Engineer: What is the target, and where is the site?

Analyst: It is a POTRA domain-containing protein from Pseudomonas. The site consists mostly of strands, with neighbouring loops and a little helix.

Engineer: The target sequence is: MKLFRICSGGVLVMSLSAAALADARLDVQITPANPDLKANIEGYVGELGERNAQALRNFSLGAEQQAEKAAQALGYYQAQIDGEIQDGENPRLVIKVLPGGPIRL

The binder is a nanobody, numbered sequentially along its chain, and starts as: QVKLQESGGGLVQPGGSLRLSCASSVPNFSISLLGWYRQAPGKQRELVAGINSRGKANYADSVKGRFTISRDDAKNTVFLQMNSLTTEDTAVYYCNAIAVDDSGVQDYWGQGTQVTVSS

The two are predicted to dock like this:
């Protein structure tokens, strides 16, 4: 598991706003279930931190790319990956995965 | 409660074609990740094709060039066009959707439709 602590002396980038930030959640759904792949994807994507839904949408393309790399690292070169944002009090980035057949001897 | 229902299976000769359909009542179909799986007797269920919410499709190597997955979000339906069928394509074909609603993300499976390729 790749644990990255976000130690930033400043606001990330963009407009820091007076808007309150809530912790975002990462939900990874893989069909059929694959705990090793799920853990690897979670490690590659990392912590989402305090992001509102718009910041999470801006993040999601990069997160999909990281999920694809995580799948390829375990031999799933044909994985189909789709990320979606669920708005709410604690916004969610949902990463859906159909891994396909692995090249895993 | 059945959320996905496949149709279009049947018996076909080698070299023939079939079109499978899967009618869906899963929540938020247009942002769902959709797939077709198959399971032949004595084998593991395998992904045949997937199509994401943006219309990007991927295929198993064994069907690439012969099968086409598509989706019609206005009709909540996903299709599998199967051409140049061989006896190796004989299996039960299952529709799958990974769908998101207010309570989270879940996968849904159809009951399957039999495809038999035989001379």
């Amino acid at each position: 598991m790749k644990l990255f602590r976000i130690c930033s002396g400043g606001v990330l980038v963009m407009s820091l706003s007076a808007a309150a930030l809530a912790d975002a959640r990462l939900d990874v759904q893989i069909t059929p279930a694959n705990p090793d792949l799920k853990a690897n994807i979670e490690g590659y994507v990392g912590e989402l931190g305090e992001r509102n839904a718009q910041a999470l949408r801006n993040f999601s393309l990069g997160a999909e790319q990281q999920a694809e790399k995580a799948a390829q690292a375990l031999g799933y070169y044909q994985a189909q990956i789709d990320g979606e944002i669920q708005d709410g009090e604690n916004p969610r980035l949902v990463i859906k995965v159909l891994p396909g057949g692995p090249i895993r001897l | 409660q059945v959320k996905l229902q496949e149709s279009g299976g049947g018996l076909v000769q080698p070299g023939g074609s079939l079109r499978l359909s899967c009618a869906s009542s899963v929540p938020n179909f247009s942002i769902s990740l959709l797939g077709w799986y198959r399971q032949a007797p004595g084998k593991q269920r395998e992904l045949v094709a997937g199509i994401n919410s943006r219309g990007k499709a991927n295929y198993a190597d064994s069907v690439k060039g012969r099968f086409t997955i598509s989706r019609d979000d206005a009709k909540n339906t996903v299709f599998l066009q199967m051409n140049s069928l061989t006896t190796e394509d004989t299996a039960v074909y299952y529709c799958n959707a990974i769908a998101v609603d207010d309570s989270g993300v879940q996968d849904y499976w159809g009951q399957g439709t039999q495809v038999t390729v035989s001379s």

Analyst: All structures and outcomes here are computed, not measured, with each effect drawn from comparing predicted interfaces. The starting design is our first baseline, and it has no reliable pose on the target.

Engineer: Take R54I+D107L, in CDR2 and CDR3, where neither old residue has a defined contact. Is this variant a poorer binder than the baseline?

Analyst: Yes, it is predicted to be poorer. Trading these charges for greasy side chains still yields no clear pose, so contacts cannot explain the loss.

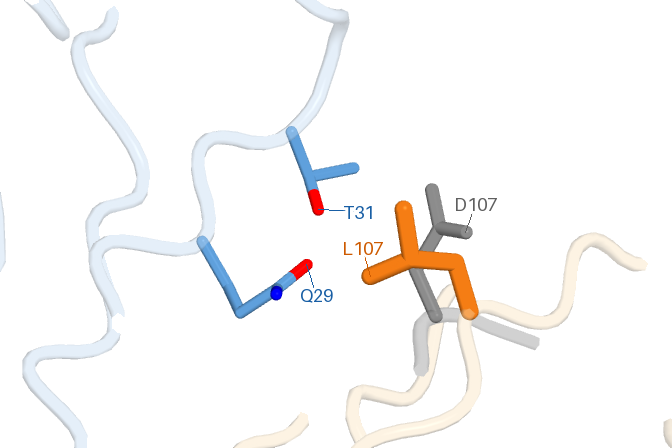
D107L near target Q29 and T31, with the old side chain gray, the new one orange and target residues blue. Dashes in these pictures mark polar contacts in a single prediction; the description keeps to bonds found in a majority of the models.

Engineer: CDR3's G104 also has no defined contact. Would the nanobody bind better or worse after G104D?

Analyst: Better, by prediction, and this becomes the baseline. A pose emerges, with D104 grazing target R92. Opposite charges may help, or replacing glycine may restrain the loop, but so light a contact leaves the cause open.

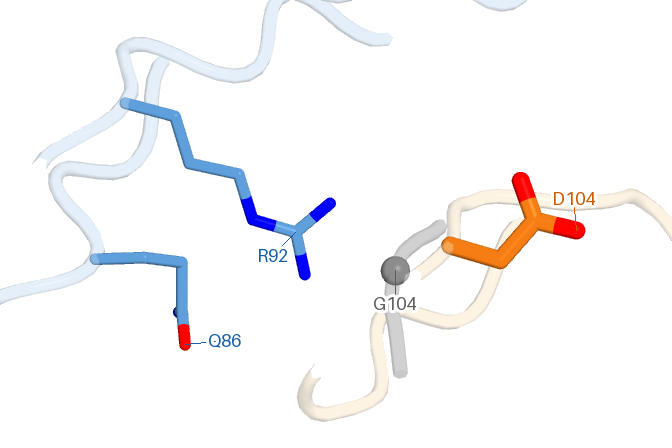
G104D with target Q86 and R92.

Engineer: In CDR1, S32 brushes target K96, while the binder's R54 forms salt bridges with target E64 and D82. Does S32T+R54W improve recognition?

Analyst: No, predicted recognition worsens, and the pose becomes uncertain. Tryptophan cannot pair with those acids as arginine does, a plausible cause, though S32T may contribute.

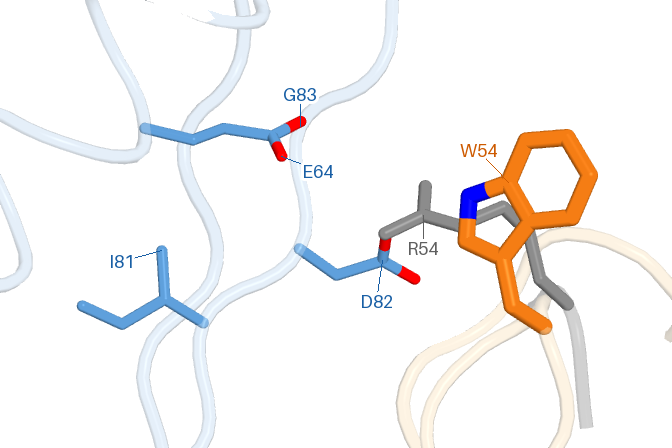
R54W with target E64, I81, D82 and G83.

Engineer: CDR1's G35 lightly touches target L98, and CDR2's K56 makes a backbone hydrogen bond to target Q80. Is G35W+K56N stronger or weaker than the baseline?

Analyst: Much weaker in the prediction, with no dependable pose. Asparagine could in principle keep a backbone bond, so I suspect the tryptophan lacks room, but the pair cannot settle that.

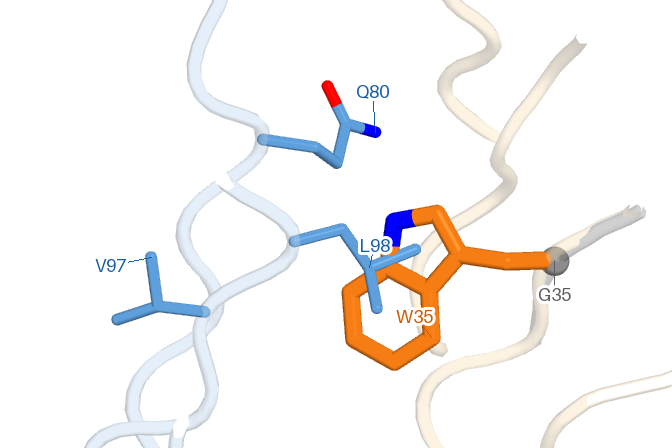
G35W overlaid on the baseline pose, with target Q80, V97 and L98.

Engineer: CDR2's N58 hydrogen-bonds to the backbone of target Q78, and CDR3's I98 rests against target Q29, T31, K96 and L98. Is N58L+I98Y worse at binding?

Analyst: Yes, it is expected to be worse, and its placement is unclear. Leucine has no side-chain group for hydrogen bonding, and tyrosine may be too large for isoleucine's spot. Either could be responsible.

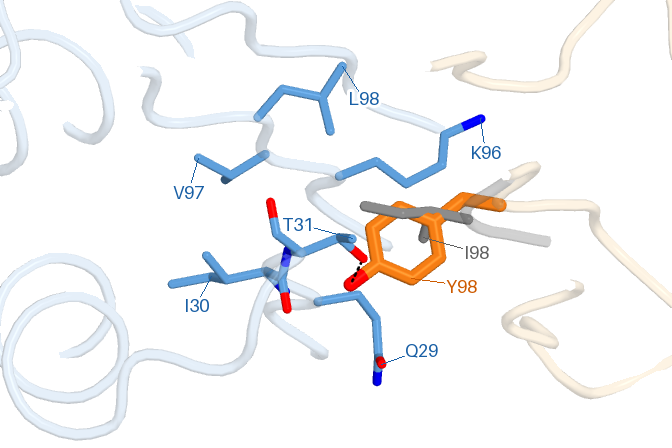
I98Y with target Q29, T31, K96 and L98.

Engineer: R54N+I98H replaces both the arginine bridging target E64 and D82 and that same packed isoleucine. Is it a poorer binder?

Analyst: Yes, poorer as modelled, without a settled pose. Asparagine drops the positive charge, and histidine puts a polar ring where an aliphatic chain sat. Both could cost something.

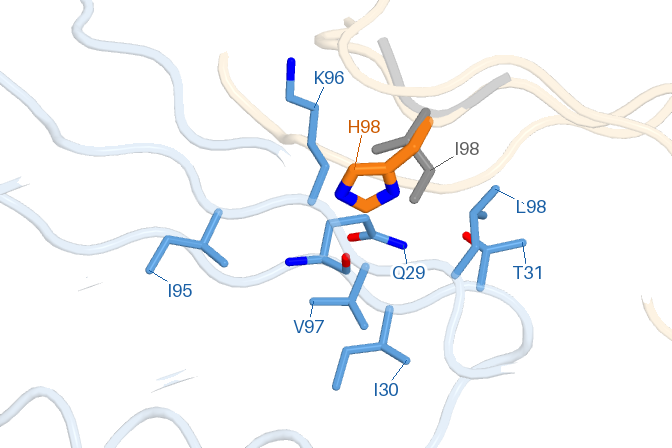
I98H overlaid on the baseline pose, with target Q29, T31, K96 and L98.

Engineer: What about I98V alone, at that contact with target Q29, T31, K96 and L98? Would binding be better or worse?

Analyst: Worse, the prediction suggests, and the pose is no longer reliable. Valine is only one carbon shorter, so this spot seems to need isoleucine's particular size and shape as well as its hydrophobicity.

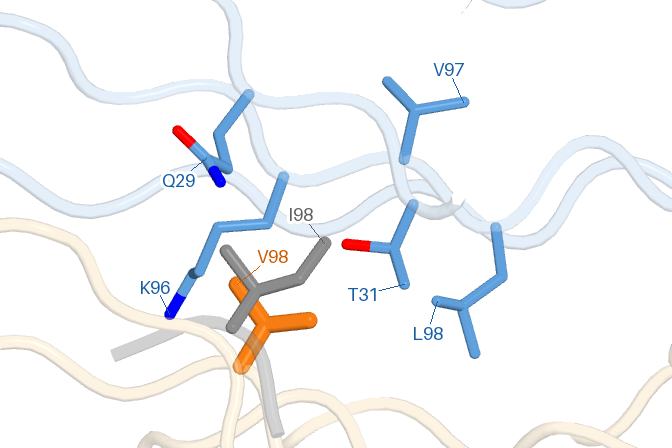
I98V with target Q29, T31, K96 and L98.

Engineer: In CDR3, D104 grazes target R92 and Q106 grazes target Q29. Does D104S+Q106E improve recognition?

Analyst: No, predicted recognition is about the same, and the baseline stays. Neither new residue holds a lasting contact. The old contacts were probably worth little, which argues against the charge of D104 being essential.

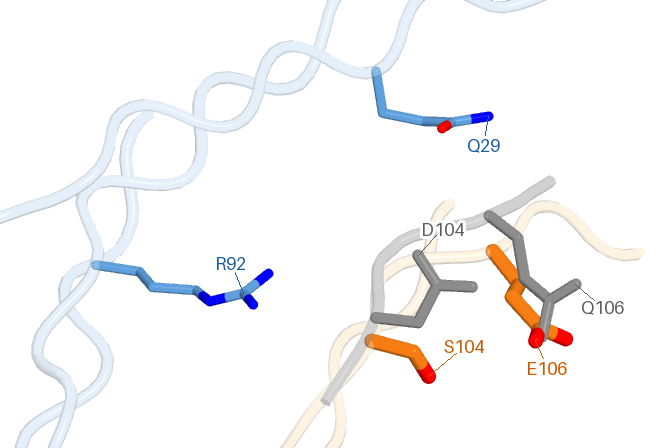
D104S+Q106E with target Q29 and R92.

Engineer: CDR2's S53 hydrogen-bonds to target D82 through both backbone and side chain, and the binder's I98 lies against the patch around target L98. Is S53I+I98E stronger or weaker?

Analyst: It is predicted to be far weaker, with no trustworthy pose. One substitution removes a hydroxyl facing an acid, and the other pushes a charge into a packed contact. Their shares cannot be separated here.

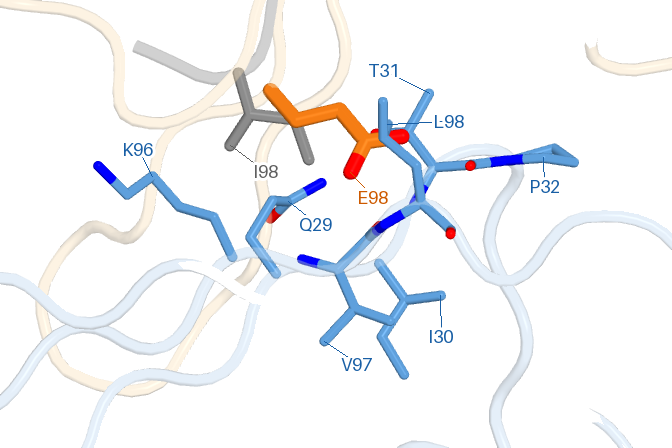
I98E overlaid on the baseline pose, with target Q29, T31, K96 and L98.

Engineer: The binder's G35 only skims target L98. Is G35R worse at binding than the baseline?

Analyst: Yes, far worse in the model, and the pose dissolves. This substitution stands alone, and together with the tryptophan variant it suggests there is no room for a large side chain. Glycine may matter for the space it leaves.

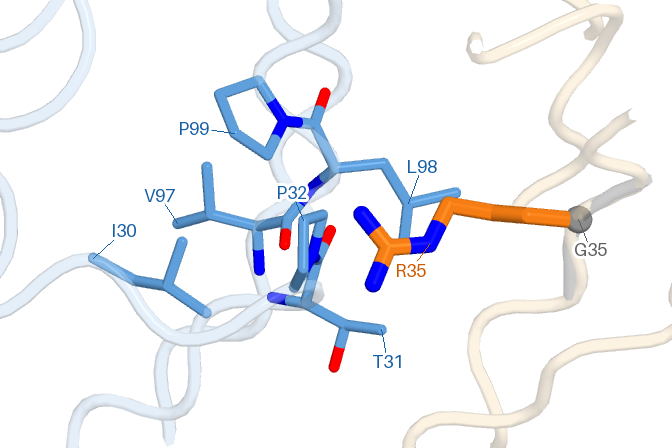
G35R overlaid on the baseline pose, with target T31, P32, V97 and L98.

Engineer: In CDR1, I31 leans on target E84 and makes a backbone hydrogen bond to target K96, which the binder's S32 brushes. Is I31K+S32A a poorer binder?

Analyst: No, it is predicted to be far better and becomes the baseline. K31 keeps both contacts, and A32 lightly touches target D82 and K96. Elsewhere, the binder's G50 gains a backbone hydrogen bond to target Q80, its N52 packs against Q80, and its V100 meets target E84. Hydrogen bonds from binder N58 to target Q78 and binder D102 to target R92 disappear.

Lysine plausibly suits the acidic E84, although no salt bridge appears. The interface adjusts more widely, and neither substitution can take sole credit.

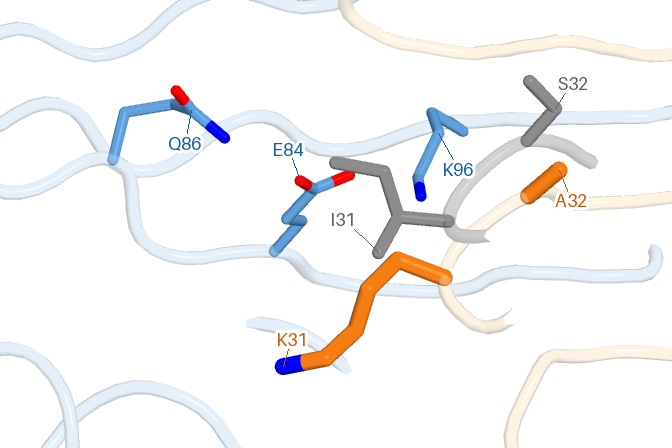
I31K+S32A with target E84, Q86 and K96.

Engineer: The binder's S53 still holds target D82 by backbone and side chain. Would binding be better or worse after S53I alone?

Analyst: Much worse, as computed, with no convincing pose. Isoleucine removes the hydroxyl and probably crowds the aspartate. This substitution may also account for much of the loss in its earlier pairing.

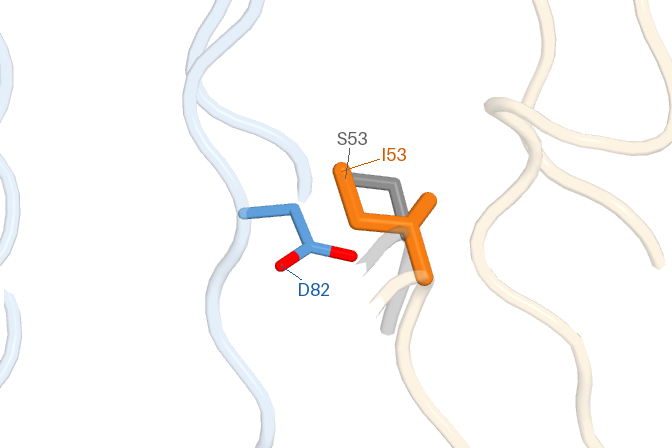
S53I with target D82.

Engineer: In CDR3, D104 skims target R92 and D107 sits against target T31. Does D104H+D107L improve recognition?

Analyst: No, modelled recognition worsens. H104 finds no steady partner, while L107 still packs against target T31. The binder's I98 loses target Q29, though its N52 gains a hydrogen bond to the backbone of target I81 and its K56 a salt bridge with target E68. Leucine may suit this polar edge poorly, but the mixed changes leave the cause unresolved.

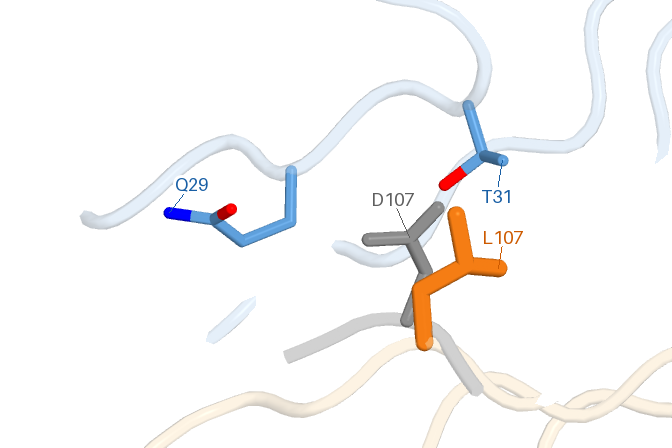
D107L with target Q29 and T31.

Engineer: CDR1's L34 grazes target L98, and CDR3's N96 grazes target T31 and L98. Is L34V+N96H stronger or weaker?

Analyst: Stronger, according to the prediction, so it is the new baseline. V34 keeps its light touch, and H96 packs against target T31. The binder's I98 gives up T31, while its D107 gains a hydrogen bond to target Q29. The histidine ring may cover the threonine better, though L34V could also contribute.

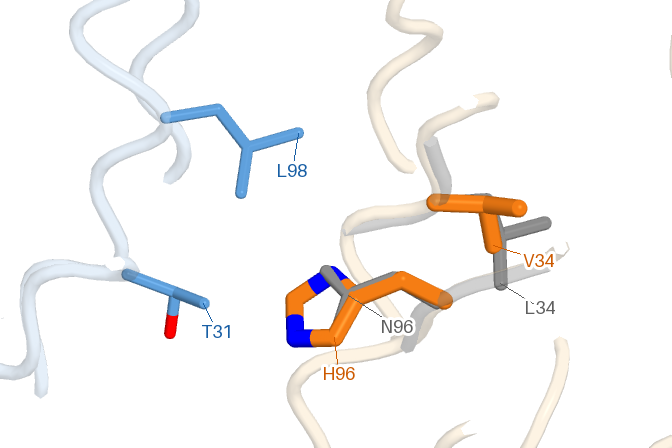
L34V+N96H with target T31 and L98.

Engineer: S53T keeps a hydroxyl where the binder's serine hydrogen-bonds to target D82. Is this variant worse at binding?

Analyst: Yes, it is predicted to be worse. T53 retains the side-chain bond and presses against D82, but the backbone bond is gone. Threonine and isoleucine both branch close to the backbone, which probably obstructs the close approach serine allows.

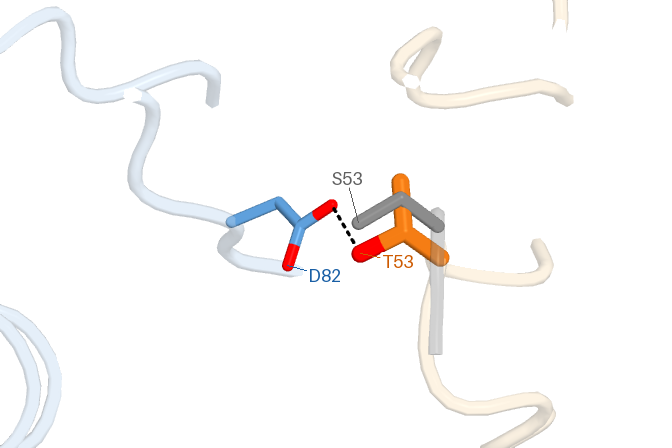
S53T with target D82.

Engineer: CDR2's A57 just touches target Q80. Is A57N a poorer binder?

Analyst: No, it is predicted to be equivalent, and the baseline stays. N57 touches Q80 just as lightly. The binder's N52 gains a hydrogen bond to the backbone of target I81, and its K56 a salt bridge with target E68. Its N58 shifts onto target Q78, losing a hydrogen bond to A79's backbone and its packing against Q80. These exchanges seem to cancel.

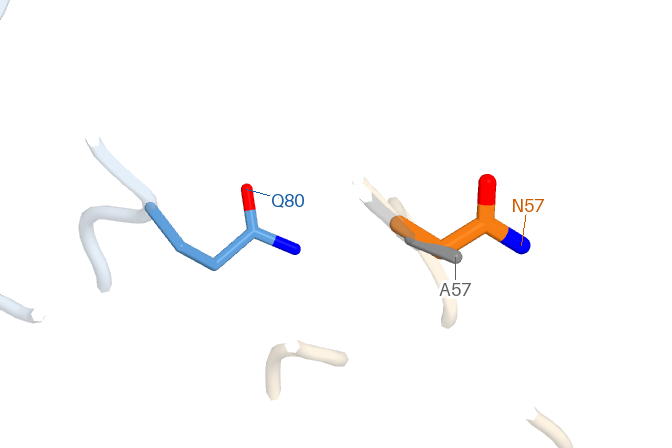
A57N with target Q80.

Engineer: Which design comes out best overall?

Analyst: The one carrying I31K+S32A+L34V+N96H+G104D. It has a confident modelled interface and is predicted to bind far better than the start. Its sequence is: QVKLQESGGGLVQPGGSLRLSCASSVPNFSKALVGWYRQAPGKQRELVAGINSRGKANYADSVKGRFTISRDDAKNTVFLQMNSLTTEDTAVYYCHAIAVDDSDVQDYWGQGTQVTVSS

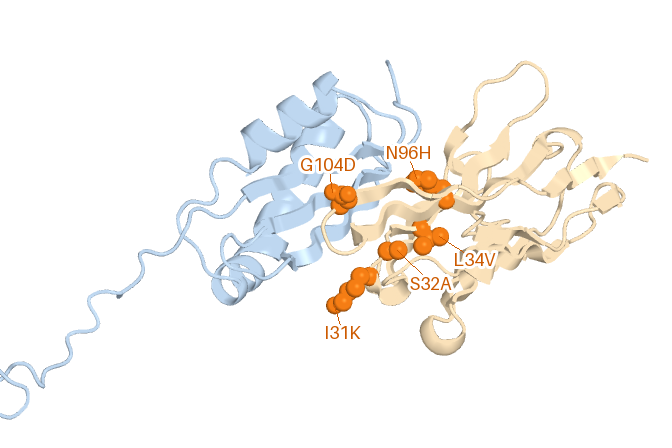
The final complex, with the target pale blue, the binder pale orange and side chains differing from the start as orange spheres.

Engineer: So what does this target want from a binder?

Analyst: The predictions favor polar partners for its acidic residues: a small, unbranched serine at binder position 53 for target D82, and arginine at 54 for target E64 and D82, although the arginine is never changed alone. Beside target E84, they favor the binder's K31, together with A32. Binder G50 and K56 add backbone hydrogen bonds to target Q80.

The surface around target K96 and L98 favors close aliphatic packing, from the binder's I98 and L33, with glycine at 35 apparently leaving room. Target T31 is met by the binder's H96, which is favored together with V34, and by its D107, Y37 and W109. Binder positions 57, 104 and 106 look more tolerant, though glycine at 104 is less favored than aspartate.

For predicted binding, avoid bulk at binder position 35, branching at 53, and even a slight trim of I98, and be wary of removing the charges at 54 and 107.